# Fitting a helical minibinder to a charged sheet on a DUF3168 protein

This site, on a DUF3168 domain-containing protein from Nonomuraea, mixes exposed aromatic and aliphatic side chains with acids, arginines and glutamines across several strands and their loops. A binder has to cover the nonpolar patches without burying polar groups unpaired or crowding like charges together.

Target sequence: MTWLDSRPLVNAIIAVVDAALPNTIGVYWGGAPQGVAVPYAVLYPDVGMESPADRSLSDDVPNDLLFQVTSVGSTAEQAVLVADKVAAALLDAVPAVAGRRVRPIRHEGSQPVRRDDVSTELFFATAQFLARSEAA

Starting binder, 82 residues: NRAIRRLRRQIRFTQRQLAFLELYKRNGGDGGDDERYAQVRYFVNLRRSKGATPEQAYRAYERYALDQLEWLRRQLRRELRQ

Folding the sequences together gives this model.
């Protein structure tokens, strides 16, 4: 499997988040358009990496997708609010992907909200999730 | 033991971002639409849109990623002591 083969799973994950969030919160893949209004969330998958170290978790899981979600707000509270909504949408979600059995998405970790040192009007709340799947 | 595995995965992810930053810099900030650079590209472009030079944007991302690594490594050490 190449990094591009993860696109259907990525699209399904984006759809889960997008469906669960208010229309006023943008959800973006790999970057946000310049000038997009806060609040929003940006997803960054770990493409092209199957982790041999993760084989200890399951002998039958050849395809782990670790991804990060950066939730962006104009205050720390707004960034955390978006992050909480994203986590609520993703935790235990089972994205539908043709030809694959996707396990419930797991939360891997979160970092404290922080203000950007260049874009000082922006706050970032970052969390990591794992989407494990296998051929159905 | 699951907490340790999760932290190690997060550390590896962050280490890869730093490696991608170095490749991105060597390519003059021209990674095209290669998704390996997605996070680096987002943060660099965001900072560039606020007036940072390429070099300032690269250093700011490096600091961000190194701070993440430091925090993750502290959590890992804490878990290993339990």
């Amino acid at each position: 499997m190449t990094w591009l083969d993860s696109r259907p799973l990525v699209n399904a994950i984006i759809a889960v988040v997008d469906a669960a969030l208010p229309n006023t919160i943008g959800v973006y893949w790999g970057g946000a358009p310049q000038g997009v209004a806060v609040p929003y969330a940006v997803l960054y998958p770990d493409v092209g990496m199957e982790s041999p170290a993760d084989r200890s978790l399951s002998d039958d899981v050849p395809n782990d997708l670790l991804f990060q979600v950066t939730s962006v707000g104009s205050t720390a509270e707004q960034a955390v609010l978006v992050a909480d909504k994203v986590a609520a949408a993703l935790l235990d979600a089972v994205p539908a992907v043709a030809g694959r059995r996707v396990r419930p998405i797991r939360h891997e970790g979160s970092q404290p909200v922080r203000r950007d040192d260049v874009s000082t009007e922006l706050f970032f709340a970052t969390a990591q999730f794992l989407a494990r799947s296998e051929a159905a | 033991n699951r907490a340790i595995r999760r932290l190690r995965r997060q550390i590896r992810f962050t280490q890869r971002q730093l490696a991608f930053l170095e490749l991105y810099k060597r390519n003059g900030g021209d990674g095209g639409d290669d998704e390996r650079y997605a996070q680096v590209r987002y943060f660099v472009n965001l900072r560039r849109s606020k007036g940072a030079t390429p070099e300032q944007a690269y250093r700011a991302y490096e600091r961000y990623a190194l701070d993440q690594l430091e925090w993750l490594r502290r959590q890992l050490r804490r878990e290993l002591r339990q």

Nothing here is measured in a lab: the structures and the effect of every mutation are computed. Each mutant is built on, and compared with, the best design so far, called the template.

## Q10M

Binder Gln10, in helix 1, rests against target Glu108 and Gln128 and hydrogen-bonds to the Glu108 backbone. Due to Q10M, the predicted interaction is reinforced, and the mutant becomes the template.

Methionine gives up the hydrogen bond but keeps both neighbours and adds target Gly109, suggesting that nonpolar coverage is worth more here. Elsewhere, binder Gln68 gains a hydrogen bond to the target's own Gln68.

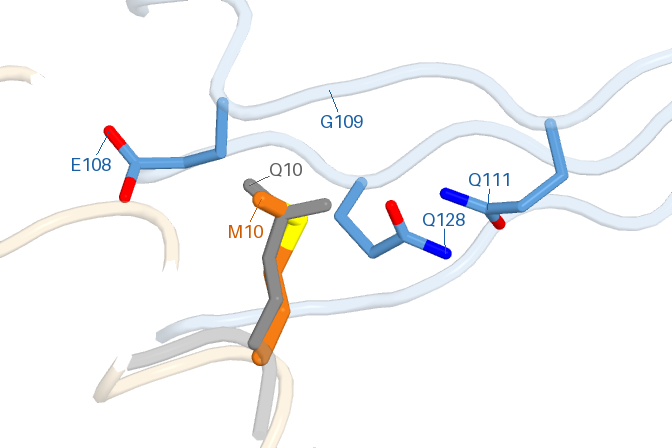
Q10M, with the old side chain gray, the new one orange, and target Glu108, Gly109, Gln111 and Gln128 blue. Each close-up shows one of several predicted models, with close polar atoms joined by dashes; some don't hold up in repeat predictions, and the text doesn't count them.

## R6E

Binder Arg6, in helix 1, lies against target Glu108 and near the like charge of target Arg106. Under R6E, the predicted affinity moves sharply downward, and the template stands.

The mutant cannot be placed reliably on the target, so its contacts are unknown. Repulsion between the new acid and Glu108 is a plausible cause.

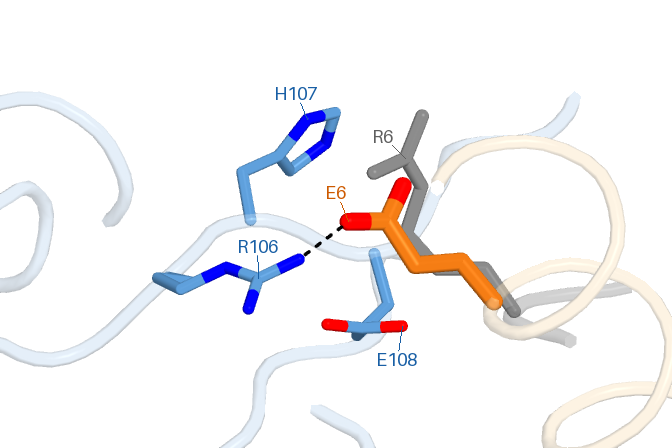
R6E beside target Arg106, His107 and Glu108.

## W71V

Binder Trp71, in helix 3, covers target loop residues Gln111 and Pro112. Relative to the template, W71V gives a poorer predicted binder, so tryptophan stays.

Valine makes no lasting target contact, and the bond between the two Gln68 residues disappears. Aromatic rings stack well on proline, and valine is probably too short to reach it.

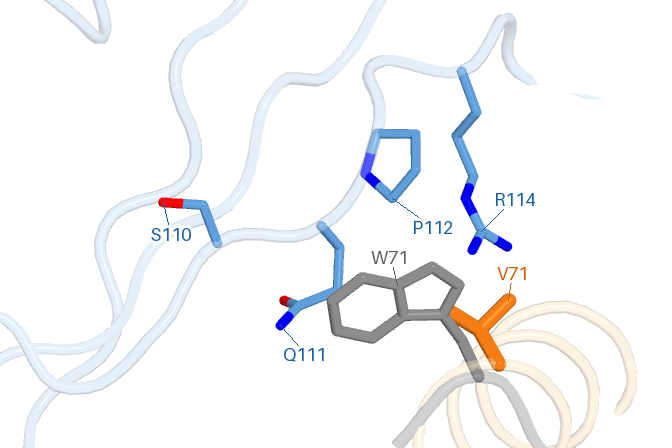
W71V beside target Ser110, Gln111, Pro112 and Arg114.

## R16E and Q68M

Binder Arg16, in helix 1, forms a salt bridge with target Asp46 and touches Gly48. Binder Gln68, in helix 3, hydrogen-bonds to target Gln68 and Gln111. Due to R16E and Q68M together, the modelled interaction is severely undermined, and the pair is dropped.

Glu16 now sets an acid beside Asp46, while Met68 lies against target Gln111 and Thr126. Binder Arg9 gains a salt bridge to target Asp64, and binder Tyr64 leaves target Arg114. Charge repulsion is the likelier cause, although this mutant alone cannot separate the mutations.

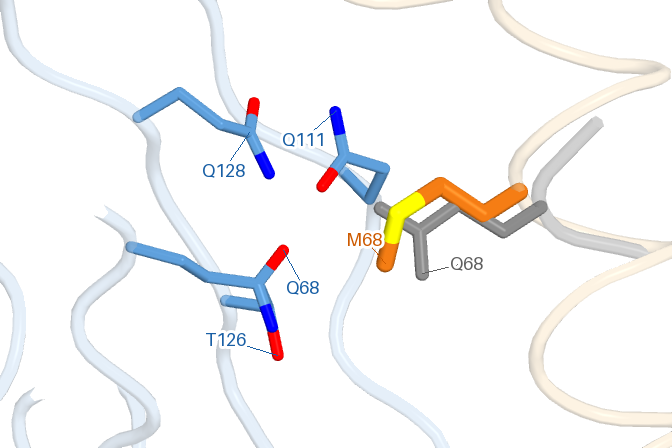
Q68M beside target Gln68, Gln111, Thr126 and Gln128.

## R16L and Y64F

Binder Arg16 pairs with target Asp46, while binder Tyr64, in helix 3, leans on target Arg114 and hydrogen-bonds to Thr126. Under R16L and Y64F, the computed affinity falls steeply, and neither is kept.

Leu16 only grazes target Asp46 and Met49. Phe64 stays against Arg114, with a backbone hydrogen bond, but has no hydroxyl for Thr126. Either lost polar link could be responsible.

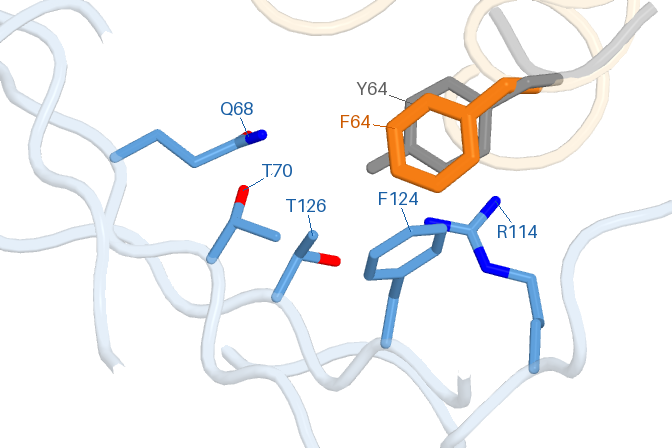
Y64F among target Gln68, Thr70, Arg114, Phe124 and Thr126.

## Q68M

Binder Gln68, hydrogen-bonded to target Gln68 and Gln111, now changes alone. Compared with the template, Q68M makes a better predicted binder and is carried forward.

Methionine keeps contact with Gln111 without either bond, and the hydrogen bonds from binder Glu35 to target Trp29 and from binder Tyr64 to target Thr126 also go. These contacts do not explain the gain. The result does implicate R16E in the earlier pairing with Q68M.

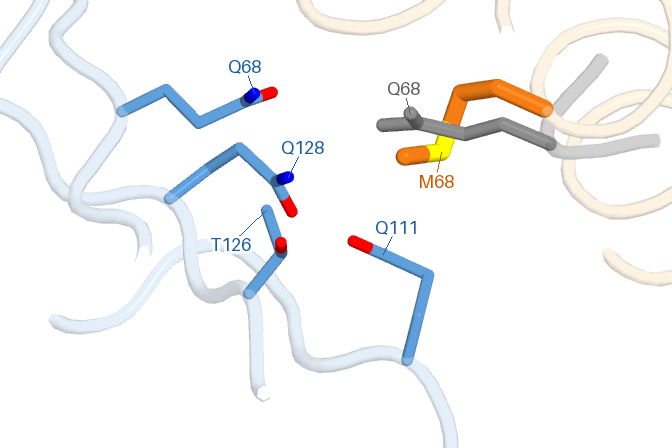
Q68M with target Gln68, Gln111, Thr126 and Gln128.

## M10Q and A60E

Binder Met10 covers target Glu108, Gly109 and Gln128, and binder Ala60, in helix 3, just brushes target Val118. Due to M10Q and A60E, the predicted interaction is greatly weakened, and the template is unchanged.

Gln10 hydrogen-bonds to target Gln111 and the Glu108 backbone. Glu60 reaches Val118 but brings its charge near target Asp117. Lost nonpolar coverage and new repulsion may both contribute.

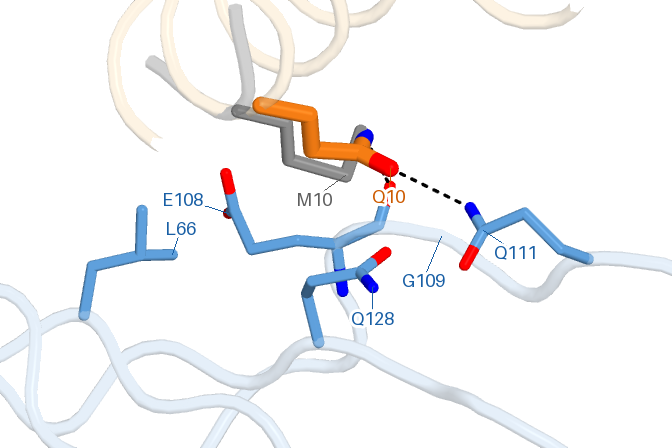
M10Q among target Leu66, Glu108, Gly109, Gln111 and Gln128.

## M68L

Binder Met68 rests on target Gln111. Under M68L, the modelled affinity drops a long way, so methionine stays.

Leucine also touches Gln111. Binder Tyr64 regains its bond to target Thr126, while binder Phe20 loses target Met49. These changes hardly account for so large an effect, but hydrophobicity alone seems insufficient at this position.

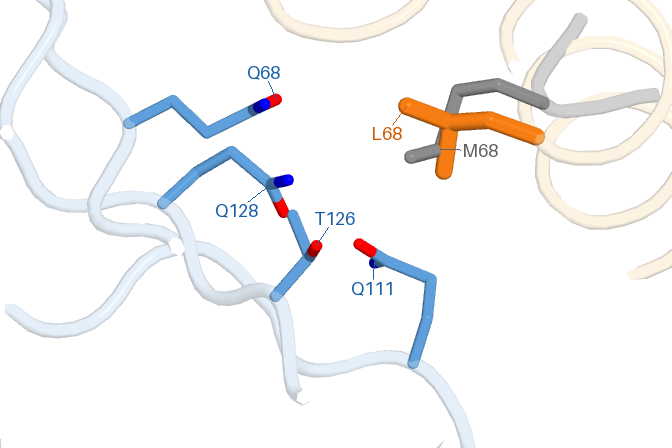
M68L beside target Gln68, Gln111, Thr126 and Gln128.

## F43E

Binder Phe43, in helix 2, sits against target Phe124. Relative to the template, F43E yields a better predicted binder, which becomes the new template.

Glutamate instead meets target Tyr44 and hydrogen-bonds to it. Binder Arg47 and Ala60 settle against target Asp116 and Val118 respectively, and binder Tyr64 recovers its bond to target Thr126, although binder Ala38 and Tyr42 lose some packing. A tyrosine hydroxyl is a good partner for a carboxylate, which may outweigh the lost aromatic contact.

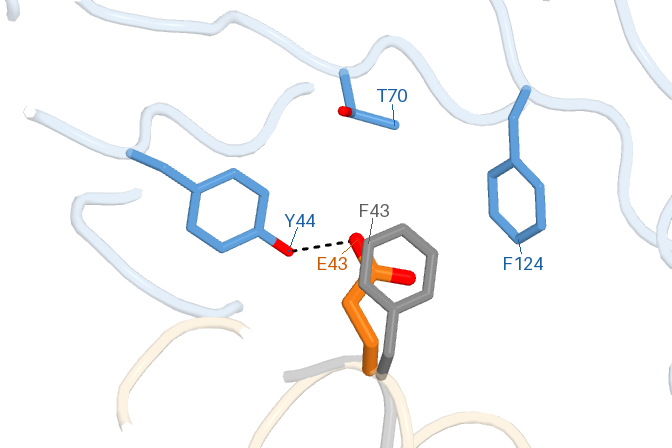
F43E with target Tyr44, Thr70 and Phe124.

## Y42M

Binder Tyr42, in helix 2, lies across target Gly31, Ala32 and Val42 and hydrogen-bonds to Tyr40. Due to Y42M, the computed interaction is badly undermined, and tyrosine is retained.

Methionine touches target Ala32, Val42 and Tyr44 but loses Gly31 and the hydrogen bond. Farther off, binder Arg9 loses its salt bridge to target Glu108. The ring and hydroxyl may help seat the whole binder.

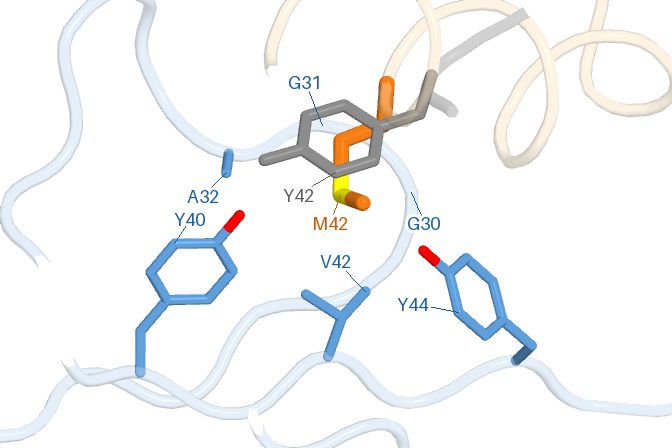
Y42M among target Gly31, Ala32, Tyr40, Val42 and Tyr44.

## R47M and Q56I

Binder Arg47, in helix 2, forms a salt bridge with target Asp116 and runs along Val118 and Phe124. Binder Gln56, in helix 3, scarcely reaches Val118. Under R47M and Q56I, the predicted affinity moves far downward, and both are discarded.

No dependable bound arrangement emerges. Removing the salt bridge is the more obvious suspect, but a cost from Q56I cannot be excluded.

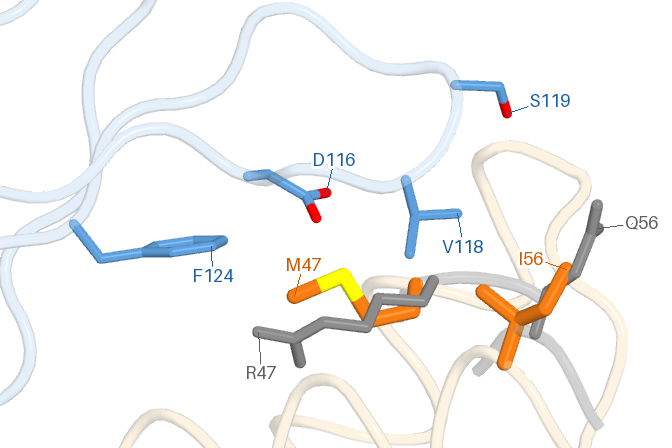
R47M and Q56I with target Asp116, Val118, Ser119 and Phe124.

## Q39A

Binder Gln39, in helix 2, lies against target Tyr44. Compared with the template, Q39A makes a much poorer predicted binder and is not kept.

Alanine still touches Tyr44, but binder Glu43 no longer nestles against that residue. Binder Arg47 loses its packing with target Asp116, and binder Tyr64 its bond to target Thr126. A few contacts form elsewhere, yet glutamine appears to support the arrangement that accompanies F43E.

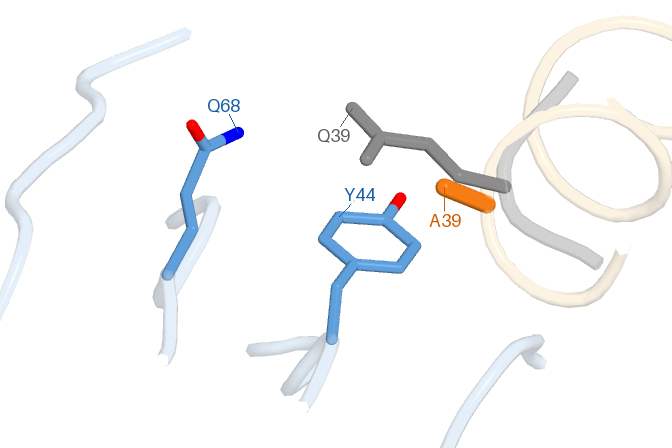
Q39A beside target Tyr44 and Gln68.

## D67W

Binder Asp67, in helix 3, forms a salt bridge with target Arg114. With D67W, the modelled interaction is essentially undisturbed, and the template keeps aspartate.

Tryptophan spreads over target Gln111, Pro112 and Arg114. The broader contact probably offsets the missing charge pair.

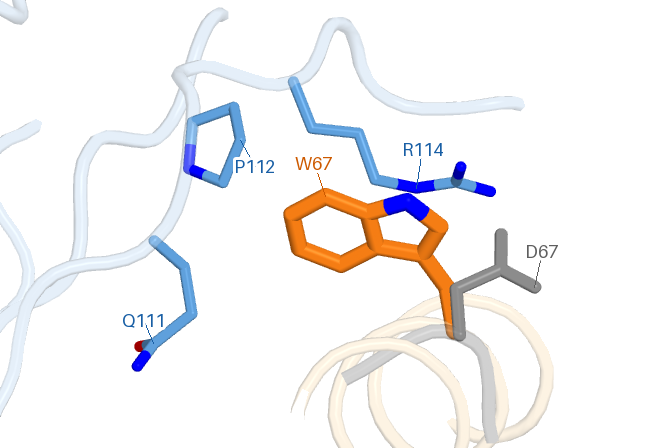
D67W with target Gln111, Pro112 and Arg114.

## M10Q

Binder Met10, against target Glu108, Gly109 and Gln128, now reverts alone. Under M10Q, the predicted affinity moves downward, so methionine remains.

Glutamine hydrogen-bonds to target Gln111 and the Glu108 backbone but leaves Gly109, again suggesting that coverage matters more. The loss is smaller than with M10Q and A60E together, hinting that Glu60 carries its own cost, though the templates differ.

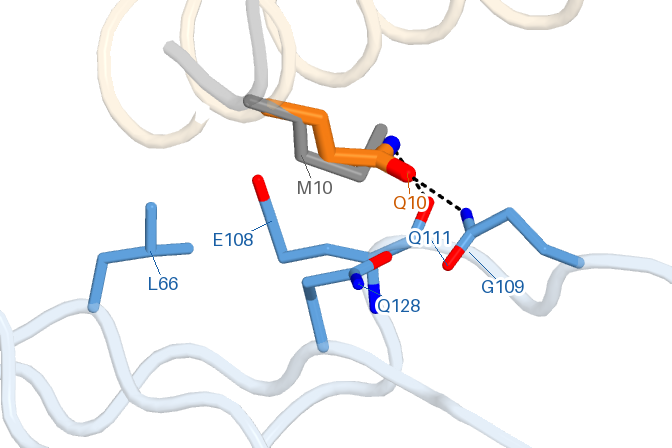
M10Q beside target Leu66, Glu108, Gly109, Gln111 and Gln128.

## R6A and M68N

Binder Arg6 touches target Glu108, and binder Met68 now touches target Gln111 and Thr126. Relative to the template, R6A and M68N together make a better predicted binder, and both are carried forward.

Ala6 keeps Glu108 and Asn68 keeps Gln111. Binder Ala52, Tyr64 and Leu72 gain contacts with target Val118, Phe124 and Gln111 respectively. Smaller side chains may let the binder settle closer, but neither mutation can be credited alone.

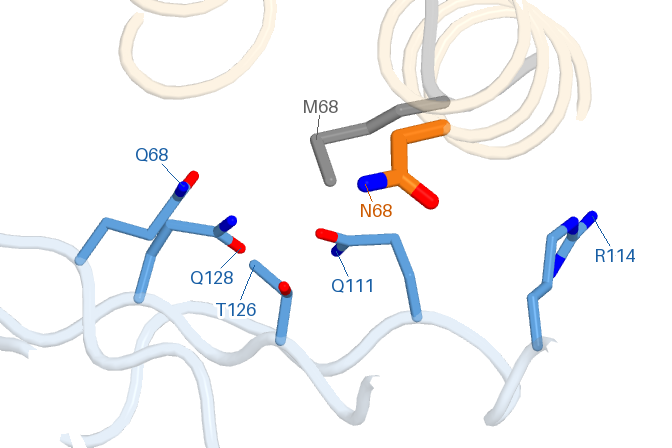
M68N among target Gln68, Gln111, Arg114, Thr126 and Gln128.

## K50W

Binder Lys50, in helix 2, lies along target Ser119 and Leu122. Due to K50W, the predicted interaction is undermined, and lysine stays.

Tryptophan adds target Val118 and Phe124, but binder Leu46 loses Leu122 and Phe124, and binder Tyr42 shifts its hydrogen bond from target Tyr40 to the Ala32 backbone. The bulky ring probably gains its contacts at its neighbours' expense.

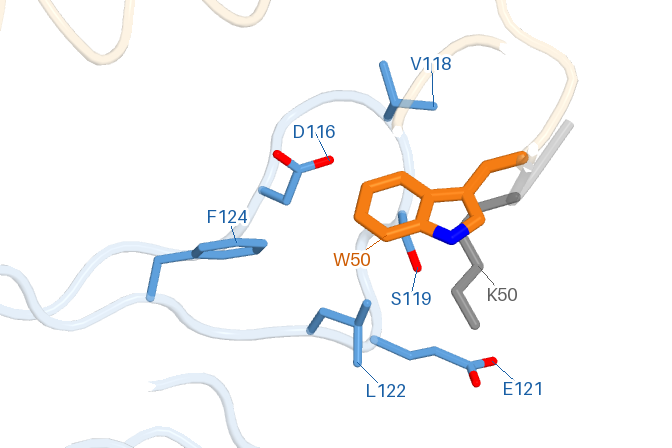
K50W among target Val118, Ser119, Glu121, Leu122 and Phe124.

## R6A, Q10M, F43E and Q68N

The best design carries these four mutations relative to the start. It is predicted to bind far better than the starting binder, and its interface is modelled with confidence.

Final sequence: NRAIRALRRMIRFTQRQLAFLELYKRNGGDGGDDERYAQVRYEVNLRRSKGATPEQAYRAYERYALDNLEWLRRQLRRELRQ

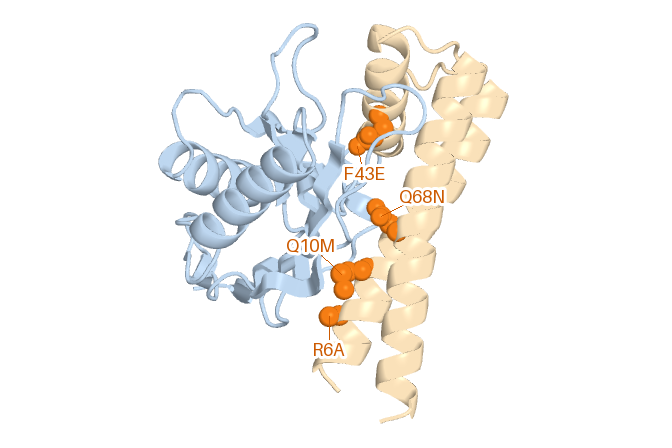
The whole final complex, with the target pale blue, the binder pale orange and the side chains that differ from the start as orange spheres.

## What this target wants

On binder helix 1, the predictions favor methionine over glutamine at position 10, covering target Glu108, Gly109 and Gln128, and arginine at 16 opposite target Asp46. Position 6 can be small.

On helix 2, they favor binder Gln39 and Glu43 around target Tyr44, and tyrosine at 42 bonded to target Tyr40. Binder Leu46 should have room to reach target Leu122 and Phe124, and arginine at 47 probably matters for target Asp116.

On helix 3, they favor a large aromatic at 71 over target Pro112. Tyrosine at 64 is the cautious choice, though it is never varied alone, and 67 accepts aspartate or tryptophan. Position 68 follows no simple polarity rule: methionine suits it, as does asparagine alongside binder Ala6, but leucine does not.

The predictions disfavor acids at binder positions 6, 16 and probably 60, each of which faces a target acid. They also weigh against alanine at 39, methionine at 42, valine at 71 and tryptophan at 50.